User: The target is a BON domain-containing protein from Micromonospora: MVLPWPFPDDDARPSEPSPTPPGNDDRRIAAEVTQRLNGNRLTRRQRIVVEVQNRVVILGGTVESPDVRLTAGELAWGVHGVADVCNTLRLTNRQRPRR

The starting antibody Fv, numbered sequentially along each chain: VH: QVQLVQSGAEVKKPGSSVKVSCKASGGTISLYGVSWVRQAPGQGLEWMGWIKAGNGETNYAQKFQGRVIITADESSNTAYMELNSLKSEDTAVYYCAKKGPLLTSSGIQTYGLNMAIWGQGTMVTVSS VL: DIVLTQTPLSLPVSLGDQASISCRSSQSLLHSSGNNYLHWYLQKPGQSPKLLIYKASNRASGVPDRFSGSGSGTDFTLKISRVEAEDLGVYFCSQTLLTPPITFGAGTKLELK

Predicted structure:
């Protein structure tokens, strides 16, 4: 039996009674945050993980300095549609590259 | 510390408009959001809307959509709230409040949707 | 809109008492990040609100450790371990998970017996 009509409240399609959040805006936000982090001199060489859920950007990983952490948070906050930035970046022990 | 200083009290007639200013000192307004919240005499708090000064993004409570305009001027480090078509029920104290990073001693930063720093409030009285 | 219900609306105390204020949300405020987007403010007479607790349990800078926040999901509590005169005023909870609009509870007035 095929169900030919939509389910209530979610404008759900007949074959999908439970909504899966589409995350289209969250995907755009994640892409733009990642692009900004990759384009900034302070943040582009850091291992920063970007997750976006319901317009909240979650920054994870470790960075070399407080300035990098602050810059990463500001870049994420500046993306249109961002409702919050949860900046969980931790500082590492400072390790200088071998010269 | 960042401080928010608002413009002075105003008395307005029904049908007119008011524009309240909120000037930041000790920090920039452009990187963080500014909310506007009002409180009628003896009543609770009512959020009106917010702006991200840095990118110009605004959000308004549906109740005020079409009557409120929230703006910011980065050069003067000032946010503004303009409320049009005033009615007597608009009599309230109007607050600006700055969203922004909450710095802990552990170094964790969050930009939060909380309102960490508040202006002193601006009384707007609407009477005929 | 998320409705926040505070209890009690008035809480008479003696100085030195423990005080407990409840905030119940019509919907869960727990984000998948593990954060609860529930905040507490104190408004002293004639003053602007002041942030006390953000994201359920984090004290704002300069807030004494006699203030603590707890709870998750729909039920939240603010506790004051020993009330001092400077703690008197109206306490508001606020949610920022589902916006617009940001919503507030009706307030709890902490006052002397």
């Amino acid at each position: 039996m095929v169900l030919p009509w939509p389910f209530p409240d979610d404008d759900a399609r007949p074959s999908e009674p439970s909504p899966t959040p589409p995350g289209n805006d969250d995907r755009r936000i994640a892409a733009e945050v990642t692009q900004r982090l990759n384009g900034n001199r302070l943040t582009r060489r850091q291992r920063i993980v970007v997750e976006v859920q319901n317009r909240v950007v979650i920054l994870g990983g470790t960075v070399e300095s407080p300035d990098v952490r602050l810059t990463a948070g500001e870049l994420a906050w500046g993306v249109h549609g961002v409702a919050d930035v949860c900046n969980t970046l931790r500082l590492t022990n400072r390790q200088r590259p071998r010269r | 510390q960042v401080q928010l200083v608002q413009s002075g009290a105003e008395v307005k007639k029904p049908g007119s408009s008011v524009k309240v200013s909120c000037k930041a000192s000790g920090g920039t307004i452009s990187l963080y959001g500014v909310s506007w919240v009002r409180q009628a005499p003896g009543q609770g708090l009512e959020w009106m809307g917010w702006i991200k000064a840095g990118n110009g993004e605004t959000n308004y409570a549906q109740k005020f959509q079409g009557r409120v305009i929230i703006t910011a001027d980065e050069s003067s480090n000032t946010a503004y709230m303009e409320l049009n078509s005033l009615k007597s029920e608009d009599t309230a104290v109007y607050y600006c409040a700055k969203k922004g990073p909450l710095l802990t001693s552990s170094g964790i930063q969050t930009y939060g949707l909380n309102m960490a720093i508040w202006g002193q409030g601006t009384m707007v009285t609407v009477s005929s | 809109d998320i409705v926040l219900t505070q209890t009690p609306l008035s809480l008479p105390v003696s100085l030195g008492d423990q005080a407990s204020i409840s905030c119940r949300s019509s919907q869960s405020l727990l984000h998948s990040s593990g954060n609860n987007y529930l905040h507490w403010y104190l408004q002293k007479p004639g003053q602007s609100p002041k942030l006390l607790i953000y994201k359920a349990s984090n004290r704002a800078s300069g807030v004494p450790d006699r203030f603590s926040g707890s709870g998750s999901g729909t039920d939240f509590t603010l506790k004051i371990s020993r009330v001092e005169a400077e703690d008197l005023g109206v306490y508001f909870c606020s949610q920022t998970l589902l916006t617009p609009p940001i919503t507030f509870g009706a307030g709890t007035k902490l006052e002397l017996k």

Model: All structures and effects here come from computation, not from experiment.

User: The first step combines H:K52Y, H:Y111N and L:S33Y. H:K52, in heavy-chain loop CDR-H2, hydrogen-bonds to the backbone of target W77, V79 and V82 and rests against W77. H:Y111, in CDR-H3, touches target G73 and V85 and pairs backbones with V85. L:S33, in light-chain loop CDR-L1, meets target I58. Do these swaps strengthen predicted binding?

Model: No, predicted binding weakens, and no reliable pose emerges. Losing lysine's hydrogen bonds or the ring at H:111 could be responsible, but the swaps cannot be separated.

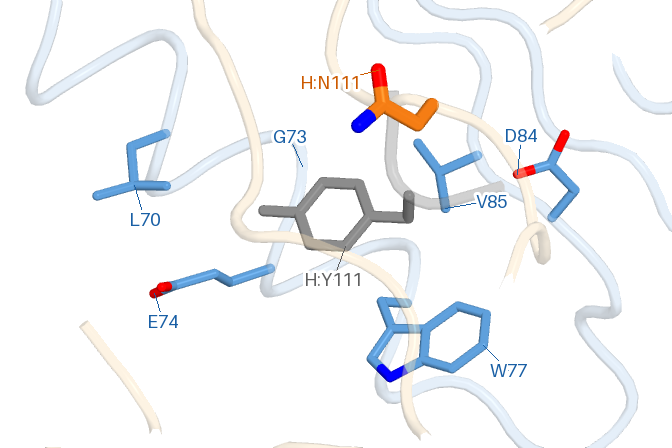
H:Y111N is overlaid on the earlier pose near G73, W77 and V85, with the old side chain gray, the new one orange and target residues blue. These views use one predicted model apiece and draw its polar contacts as dashes; a bond that most other predictions lack is treated as absent in the text.

User: I'm tempted to drop H:Y111G with H:L113F, where the leucine only grazes target D84. Would I miss a better predicted binder?

Model: No, predicted binding is about the same, so the starting design remains the current lead. The pose shifts: H:G111 only brushes D84, H:F113 meets A83, and H:K99 reaches W77. These new contacts may offset the lost ring.

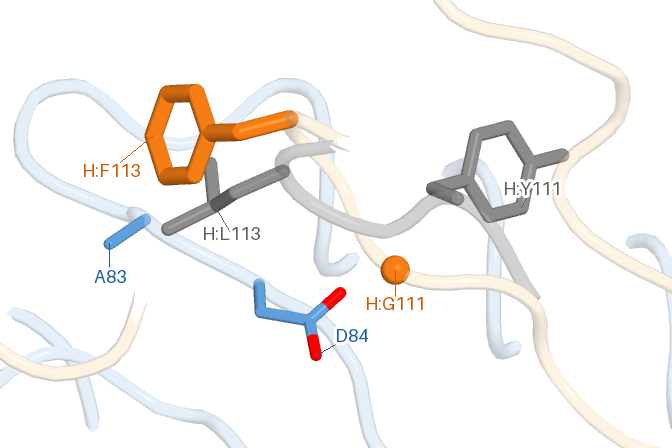
H:Y111G and H:L113F appear near A83 and D84, with the old binder overlaid on the new pose.

User: Verdict on H:L31F with H:Y111F? H:L31, in CDR-H1, lies against target E74, and its backbone hydrogen-bonds to W77.

Model: Beneficial in the prediction, and this becomes the current lead. H:F111 keeps the backbone pairing and covers G73, E74, W77 and V85, while H:F31 has no stable contact. H:T110 gains a hydrogen bond to D84 and L:H31 one to the N54 backbone, though L:S33 loosens from I58. A ring without the hydroxyl may sit better against the target helix, but neither swap is isolated.

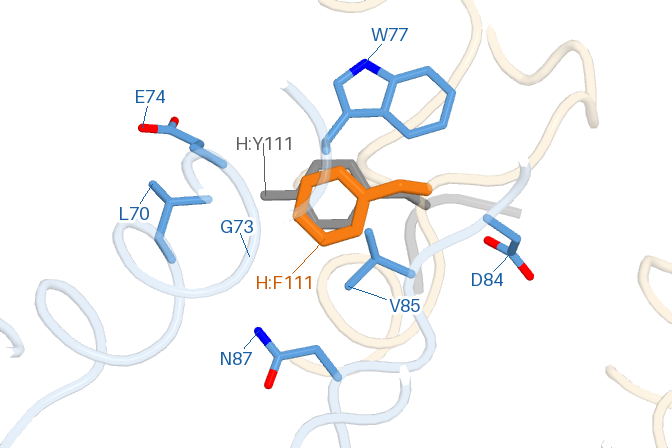
H:Y111F is shown with G73, E74, W77 and V85.

User: Next come H:Y32G, H:K52Q and H:T110V. H:Y32 hydrogen-bonds to target E74, H:K52 to the backbone around W77, and H:T110 to D84. Does modelled binding improve on the current lead?

Model: No, predicted binding falls sharply, with no trustworthy pose. Glycine and valine lack the hydroxyls, and glutamine is shorter than lysine and uncharged, so several polar anchors probably fail together.

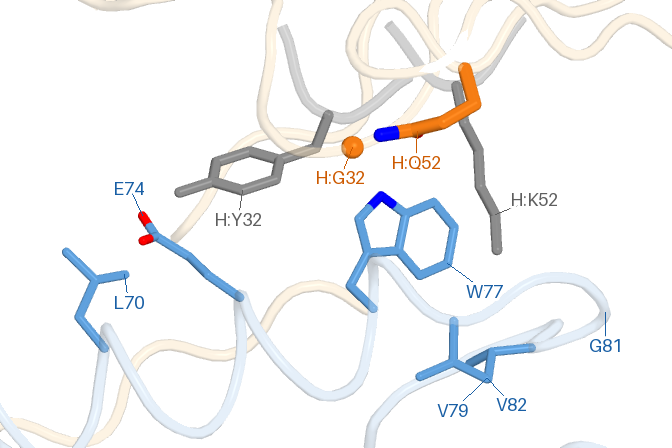
H:K52Q and H:Y32G are overlaid on the earlier pose near E74, W77, V79 and V82.

User: Would skipping H:K52M with L:S33E cost me a design expected to bind better? The serine now only skims target Q53, V56 and I58.

Model: No, drop it; expected binding declines steeply and the pose is unresolved. Methionine resembles lysine in shape but cannot donate hydrogen bonds to the carbonyls at the helix end. That is a plausible cause, though the added glutamate may also hurt.

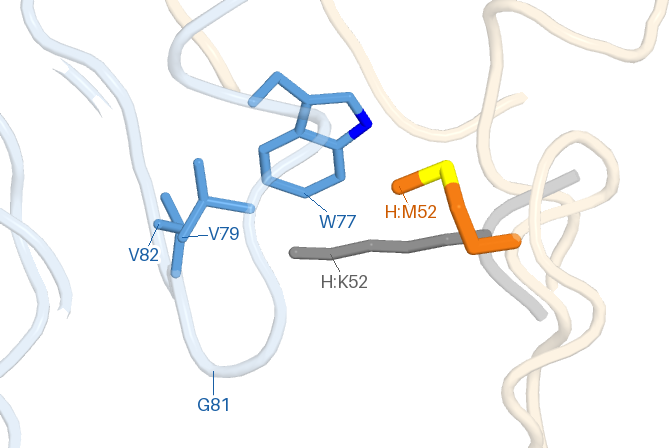
H:K52M is overlaid on the earlier pose beside W77, V79 and V82.

User: What about H:T110D, H:F111L and L:S33D? These replace the hydrogen bond to target D84, the ring on the helix and that lightly engaged serine.

Model: Strongly detrimental, by prediction, with no dependable pose. An aspartate at H:110 would face the like-charged D84, so repulsion is a reasonable guess. Leucine cannot be judged separately.

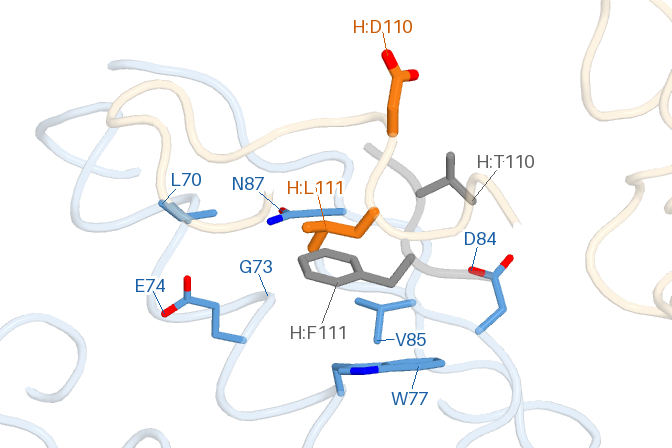
H:F111L and H:T110D are overlaid on the earlier pose near W77, D84 and V85.

User: H:F31L restores the leucine, alongside H:T104D and H:A116P in CDR-H3. None of the outgoing residues holds a lasting target contact. Is computed binding stronger?

Model: Yes, predicted binding is stronger, and all three carry forward. H:L31 just reaches E74, while H:D104 and H:P116 stay off the target. Proline might stiffen the loop, but the contacts do not explain the gain.

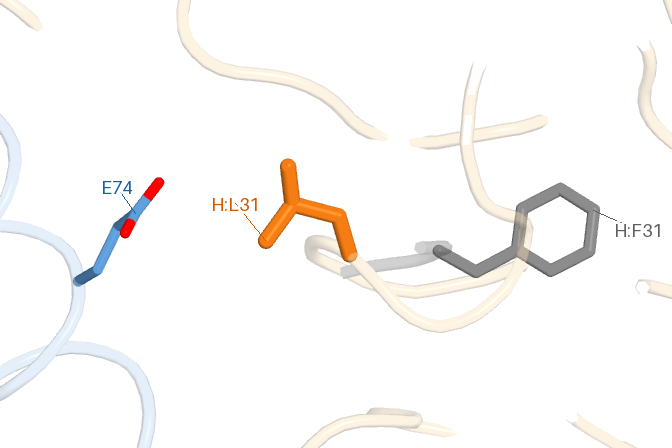
H:F31L appears beside E74, with the old binder overlaid on the new pose.

User: I could leave out H:K99H with L:P100Y. H:K99, in CDR-H3, leans on target W77, and L:P100, in CDR-L3, has no regular contact. Would I lose anything?

Model: Yes, keep it; it is modelled to bind better and becomes the current lead. Neither new residue settles against the target. However, H:W50 regains contact with W77, and L:L98 touches A83 and hydrogen-bonds through its backbone to R55. The benefit may come from repositioning neighbors.

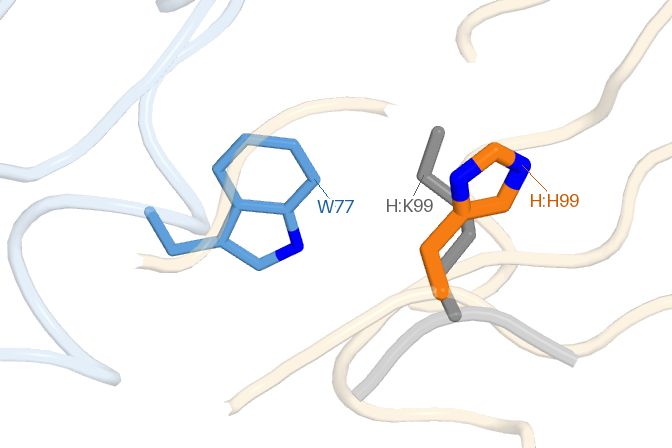
H:K99H is shown with W77.

User: Verdict on H:L31F with H:F111W? The H:L31 backbone bonds to target W77. H:F111 covers G73, E74, W77 and V85, with backbone bonds to D84 and V85.

Model: Neutral in the prediction, so the current lead stands. H:W111 keeps those contacts and adds L70, and H:F31 meets E74, but H:Y32 loses its hold on E74 and W77. The gains and losses may cancel.

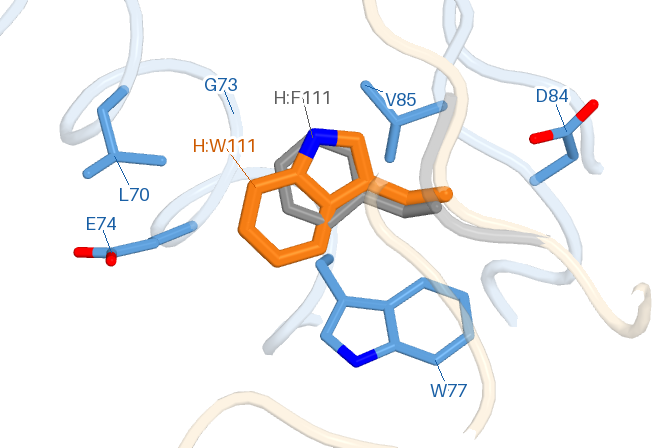
H:F111W is shown with L70, G73, E74, W77 and V85.

User: Are H:Y32R, L:N35D and L:Y100L predicted to strengthen binding? H:Y32 rests on and hydrogen-bonds to target E74, with a backbone bond to W77. L:N35, in CDR-L1, grazes C86, and L:Y100 has no firm contact.

Model: No, computed binding weakens. H:R32 forms a salt bridge with E74, but L:D35 puts a negative charge near D84, and L:L100 stays clear. H:W50 leaves W77, and hydrogen bonds to Q53 and R55 disappear. Repulsion and lost packing may outweigh the salt bridge.

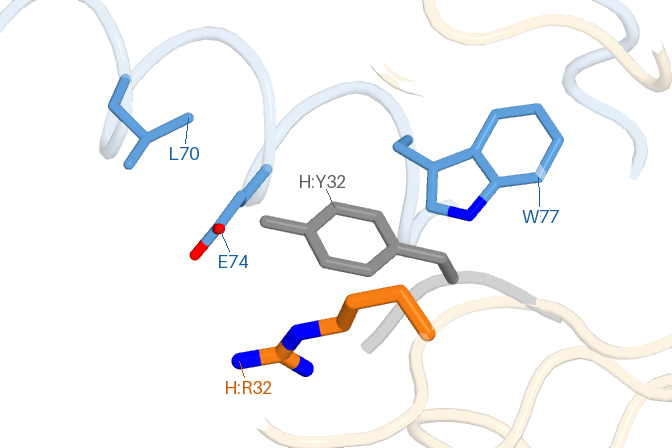
H:Y32R is shown with E74 and W77.

User: Suppose I discard H:Y32D with H:G112R, where the CDR-H3 glycine's backbone bonds to target D84. Am I missing an improvement?

Model: No, predicted binding is far weaker. H:D32 keeps only the backbone bond to W77, and an acid is a poor partner for E74. H:R112 keeps its backbone bond and presses against D84, while H:T110 loses D84 and the light chain loses hydrogen bonds to N54. Arginine may crowd the site.

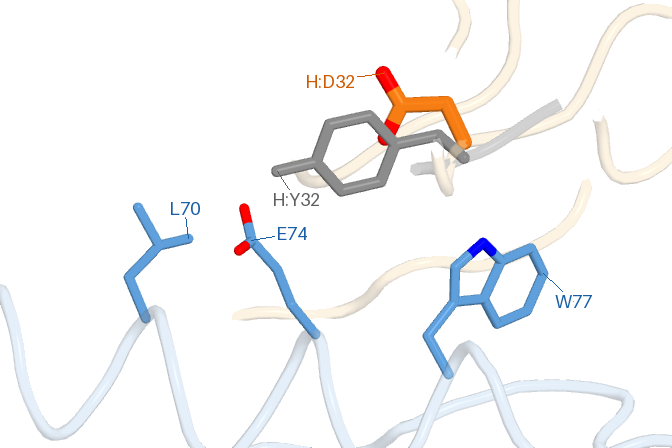
H:Y32D is shown with E74 and W77.

User: Your verdict on H:G107V with H:G112N? H:G107, also in CDR-H3, skims target R69, N87 and L89.

Model: Heavily detrimental, as modelled. H:V107 makes the same faint contacts, and H:N112 lies against D84 without the backbone bond. L:L98 gains contact with N54, but L:S32 loses its bond there. Both replacements of H:G112 accompany large losses, suggesting a need for glycine's smallness or flexibility, though neither comes alone.

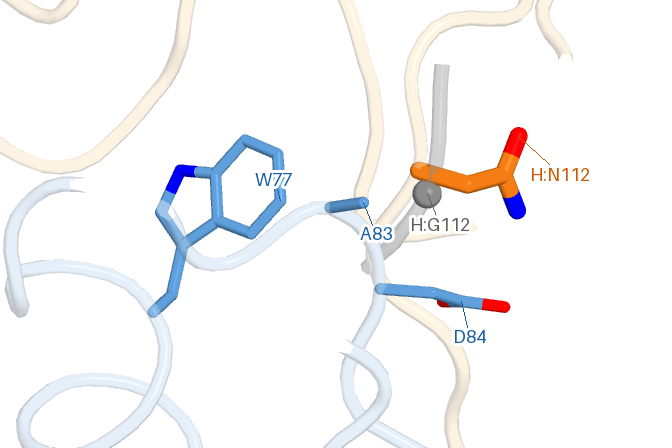
H:G112N is shown with W77, A83 and D84.

User: Now H:L31A, H:P101L and L:L98F. H:L31 has its backbone bond to target W77, H:P101 in CDR-H3 brushes L70, and L:L98 touches A83 and bonds to R55. Does this beat the current lead?

Model: No, weaker binding is expected. L:F98 covers V56 and A83 and H:Q109 reaches R69, but the R55 bond goes. H:A31 and H:L101 hardly touch the target, H:Y32 stops resting on E74, and L:S32 loses Q53. The added nonpolar contact apparently fails to repay these losses.

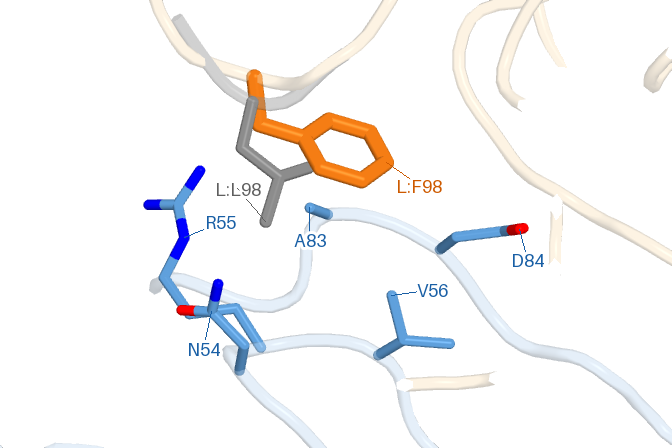
L:L98F is shown with R55, V56 and A83.

User: I'm inclined to drop H:W50F with H:E57Y, both in CDR-H2. H:W50 sits against target W77, while H:E57 touches H80 and hydrogen-bonds to the G81 backbone. Would I miss a better predicted binder?

Model: No, predicted binding declines. H:F50 loses steady contact, perhaps because its ring is too small to reach W77. H:Y57 retains H80 but not the G81 bond, and L:L98 loses its R55 bond. Either swap could be responsible.

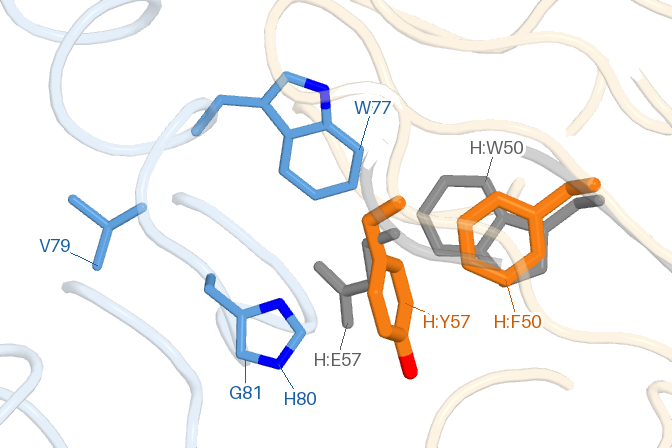
H:E57Y and H:W50F are shown with W77, H80 and G81.

User: Verdict on L:Y37V with L:Y100F? L:Y37, in CDR-L1, touches and hydrogen-bonds to target D84, whereas L:Y100 has no settled contact.

Model: Very detrimental in the prediction. Neither new residue engages the target, and hydrogen bonds from H:T110 to D84, H:Y32 to W77 and L:H31 to N54 vanish. Valine has neither tyrosine's reach nor its hydroxyl, making it the likelier cause.

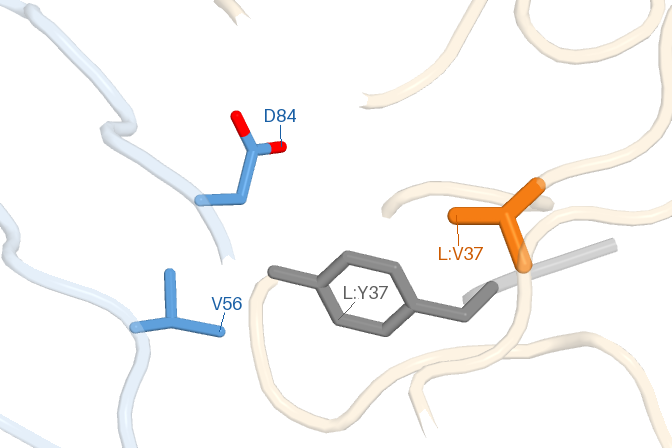
L:Y37V is shown with V56 and D84.

User: Do H:F111I and H:N114Q strengthen modelled binding? H:F111 still spans target G73, E74, W77 and V85, while H:N114, also in CDR-H3, has no persistent contact.

Model: Yes, predicted binding is stronger, making this the current lead. H:I111 touches G73 and W77 and keeps the V85 backbone pairing, and H:Q114 grazes D84. H:T110 gains a bond to the V85 backbone, although backbone bonds to D84 and R55 are lost. Branched isoleucine may favor an extended loop along the target strand, but the credit cannot be divided.

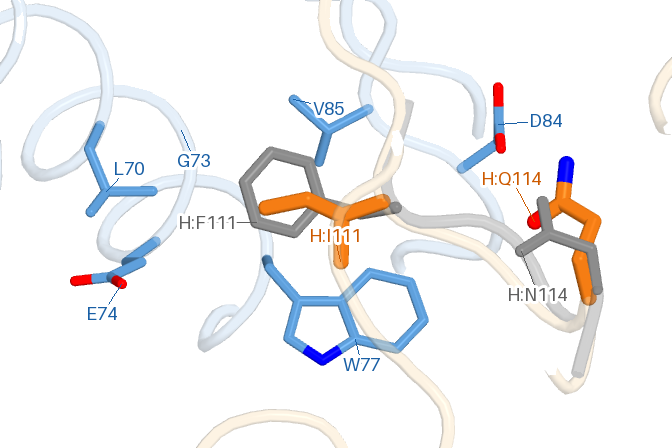
H:F111I and H:N114Q are shown with G73, W77, D84 and V85.

User: Would omitting H:K52Y with H:I108H lose a design expected to bind better? H:K52 still bonds to the backbone of target W77, V79 and V82, and H:I108, in CDR-H3, rests on T88.

Model: No, computed binding drops sharply. H:H108 keeps the T88 contact, while H:Y52 lies against W77 and G78 without lysine's hydrogen bonds. Every step replacing H:K52 fares worse, which suggests that its charged amine matters, even though other swaps always accompany it.

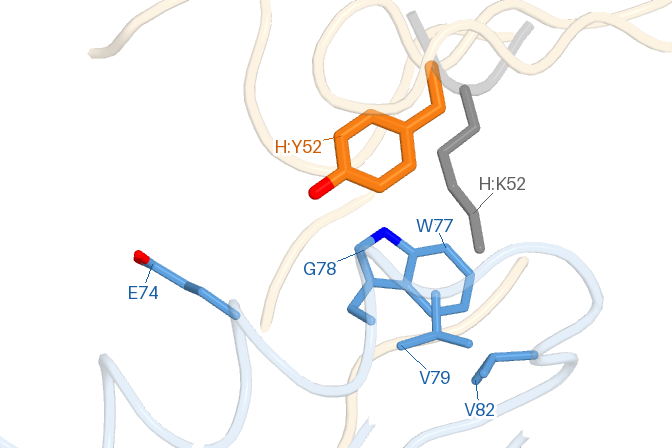
H:K52Y is shown with W77, G78, V79 and V82.

User: Verdict on H:Y32W with L:S33D? H:Y32 still holds target E74 and W77, and L:S33 skims Q53, V56 and I58.

Model: Detrimental, by prediction. H:W32 keeps the E74 packing and the backbone bond to W77 but loses the hydrogen bond to E74, while L:D33 meets nonpolar V56. Both the missing hydroxyl and the poorly matched charge could contribute.

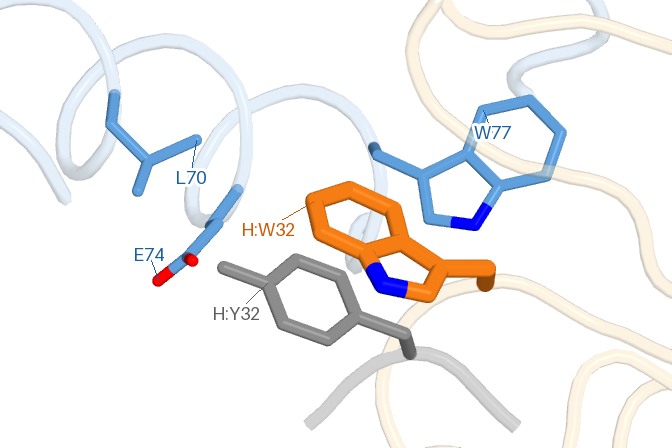
H:Y32W is shown with E74 and W77.

User: Which design is best overall, and what does this target want?

Model: The best is the design from the H:F111I and H:N114Q step, with a confidently modelled interface and far stronger predicted binding than the start. It carries H:K99H, H:T104D, H:Y111I, H:N114Q, H:A116P and L:P100Y: VH: QVQLVQSGAEVKKPGSSVKVSCKASGGTISLYGVSWVRQAPGQGLEWMGWIKAGNGETNYAQKFQGRVIITADESSNTAYMELNSLKSEDTAVYYCAKHGPLLDSSGIQTIGLQMPIWGQGTMVTVSS VL: DIVLTQTPLSLPVSLGDQASISCRSSQSLLHSSGNNYLHWYLQKPGQSPKLLIYKASNRASGVPDRFSGSGSGTDFTLKISRVEAEDLGVYFCSQTLLTYPITFGAGTKLELK

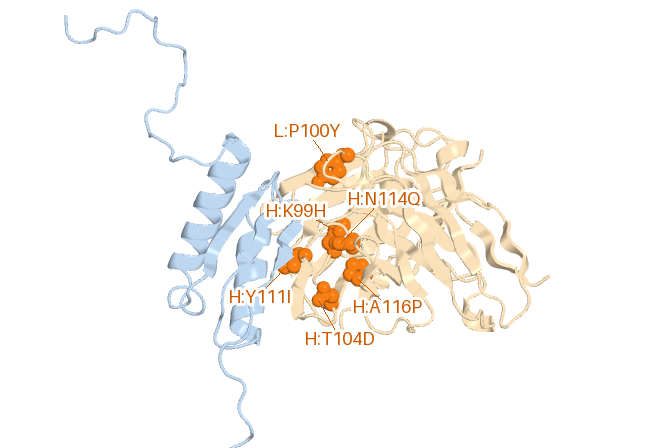
The final complex shows the target in pale blue, the binder in pale orange and side chains that differ from the start as orange spheres.

At the target helix and the loop after it, the predictions favor lysine at H:52 to bond with the W77, V79 and V82 backbone, tryptophan at H:50 against W77, and tyrosine at H:32 to both cover and hydrogen-bond to E74. H:L31, H:N55 and H:E57 add hydrogen bonds around this region.

Along the target strand, they favor CDR-H3 pairing backbones with N87 and V85 through H:Q109 and H:I111. A hydrophobic side chain suits H:111, but it need not be aromatic, and more bulk brings no clear gain. Target D84 is best met by the hydroxyls of H:T110 and L:Y37 and the positive charge of L:K55, while L:H31 holds Q53, N54 and V56.

The predictions argue against placing acids near D84 or E74, enlarging H:G112, or trading these hydrogen bonds for packing alone. Because the swaps come in groups, each preference is an inference.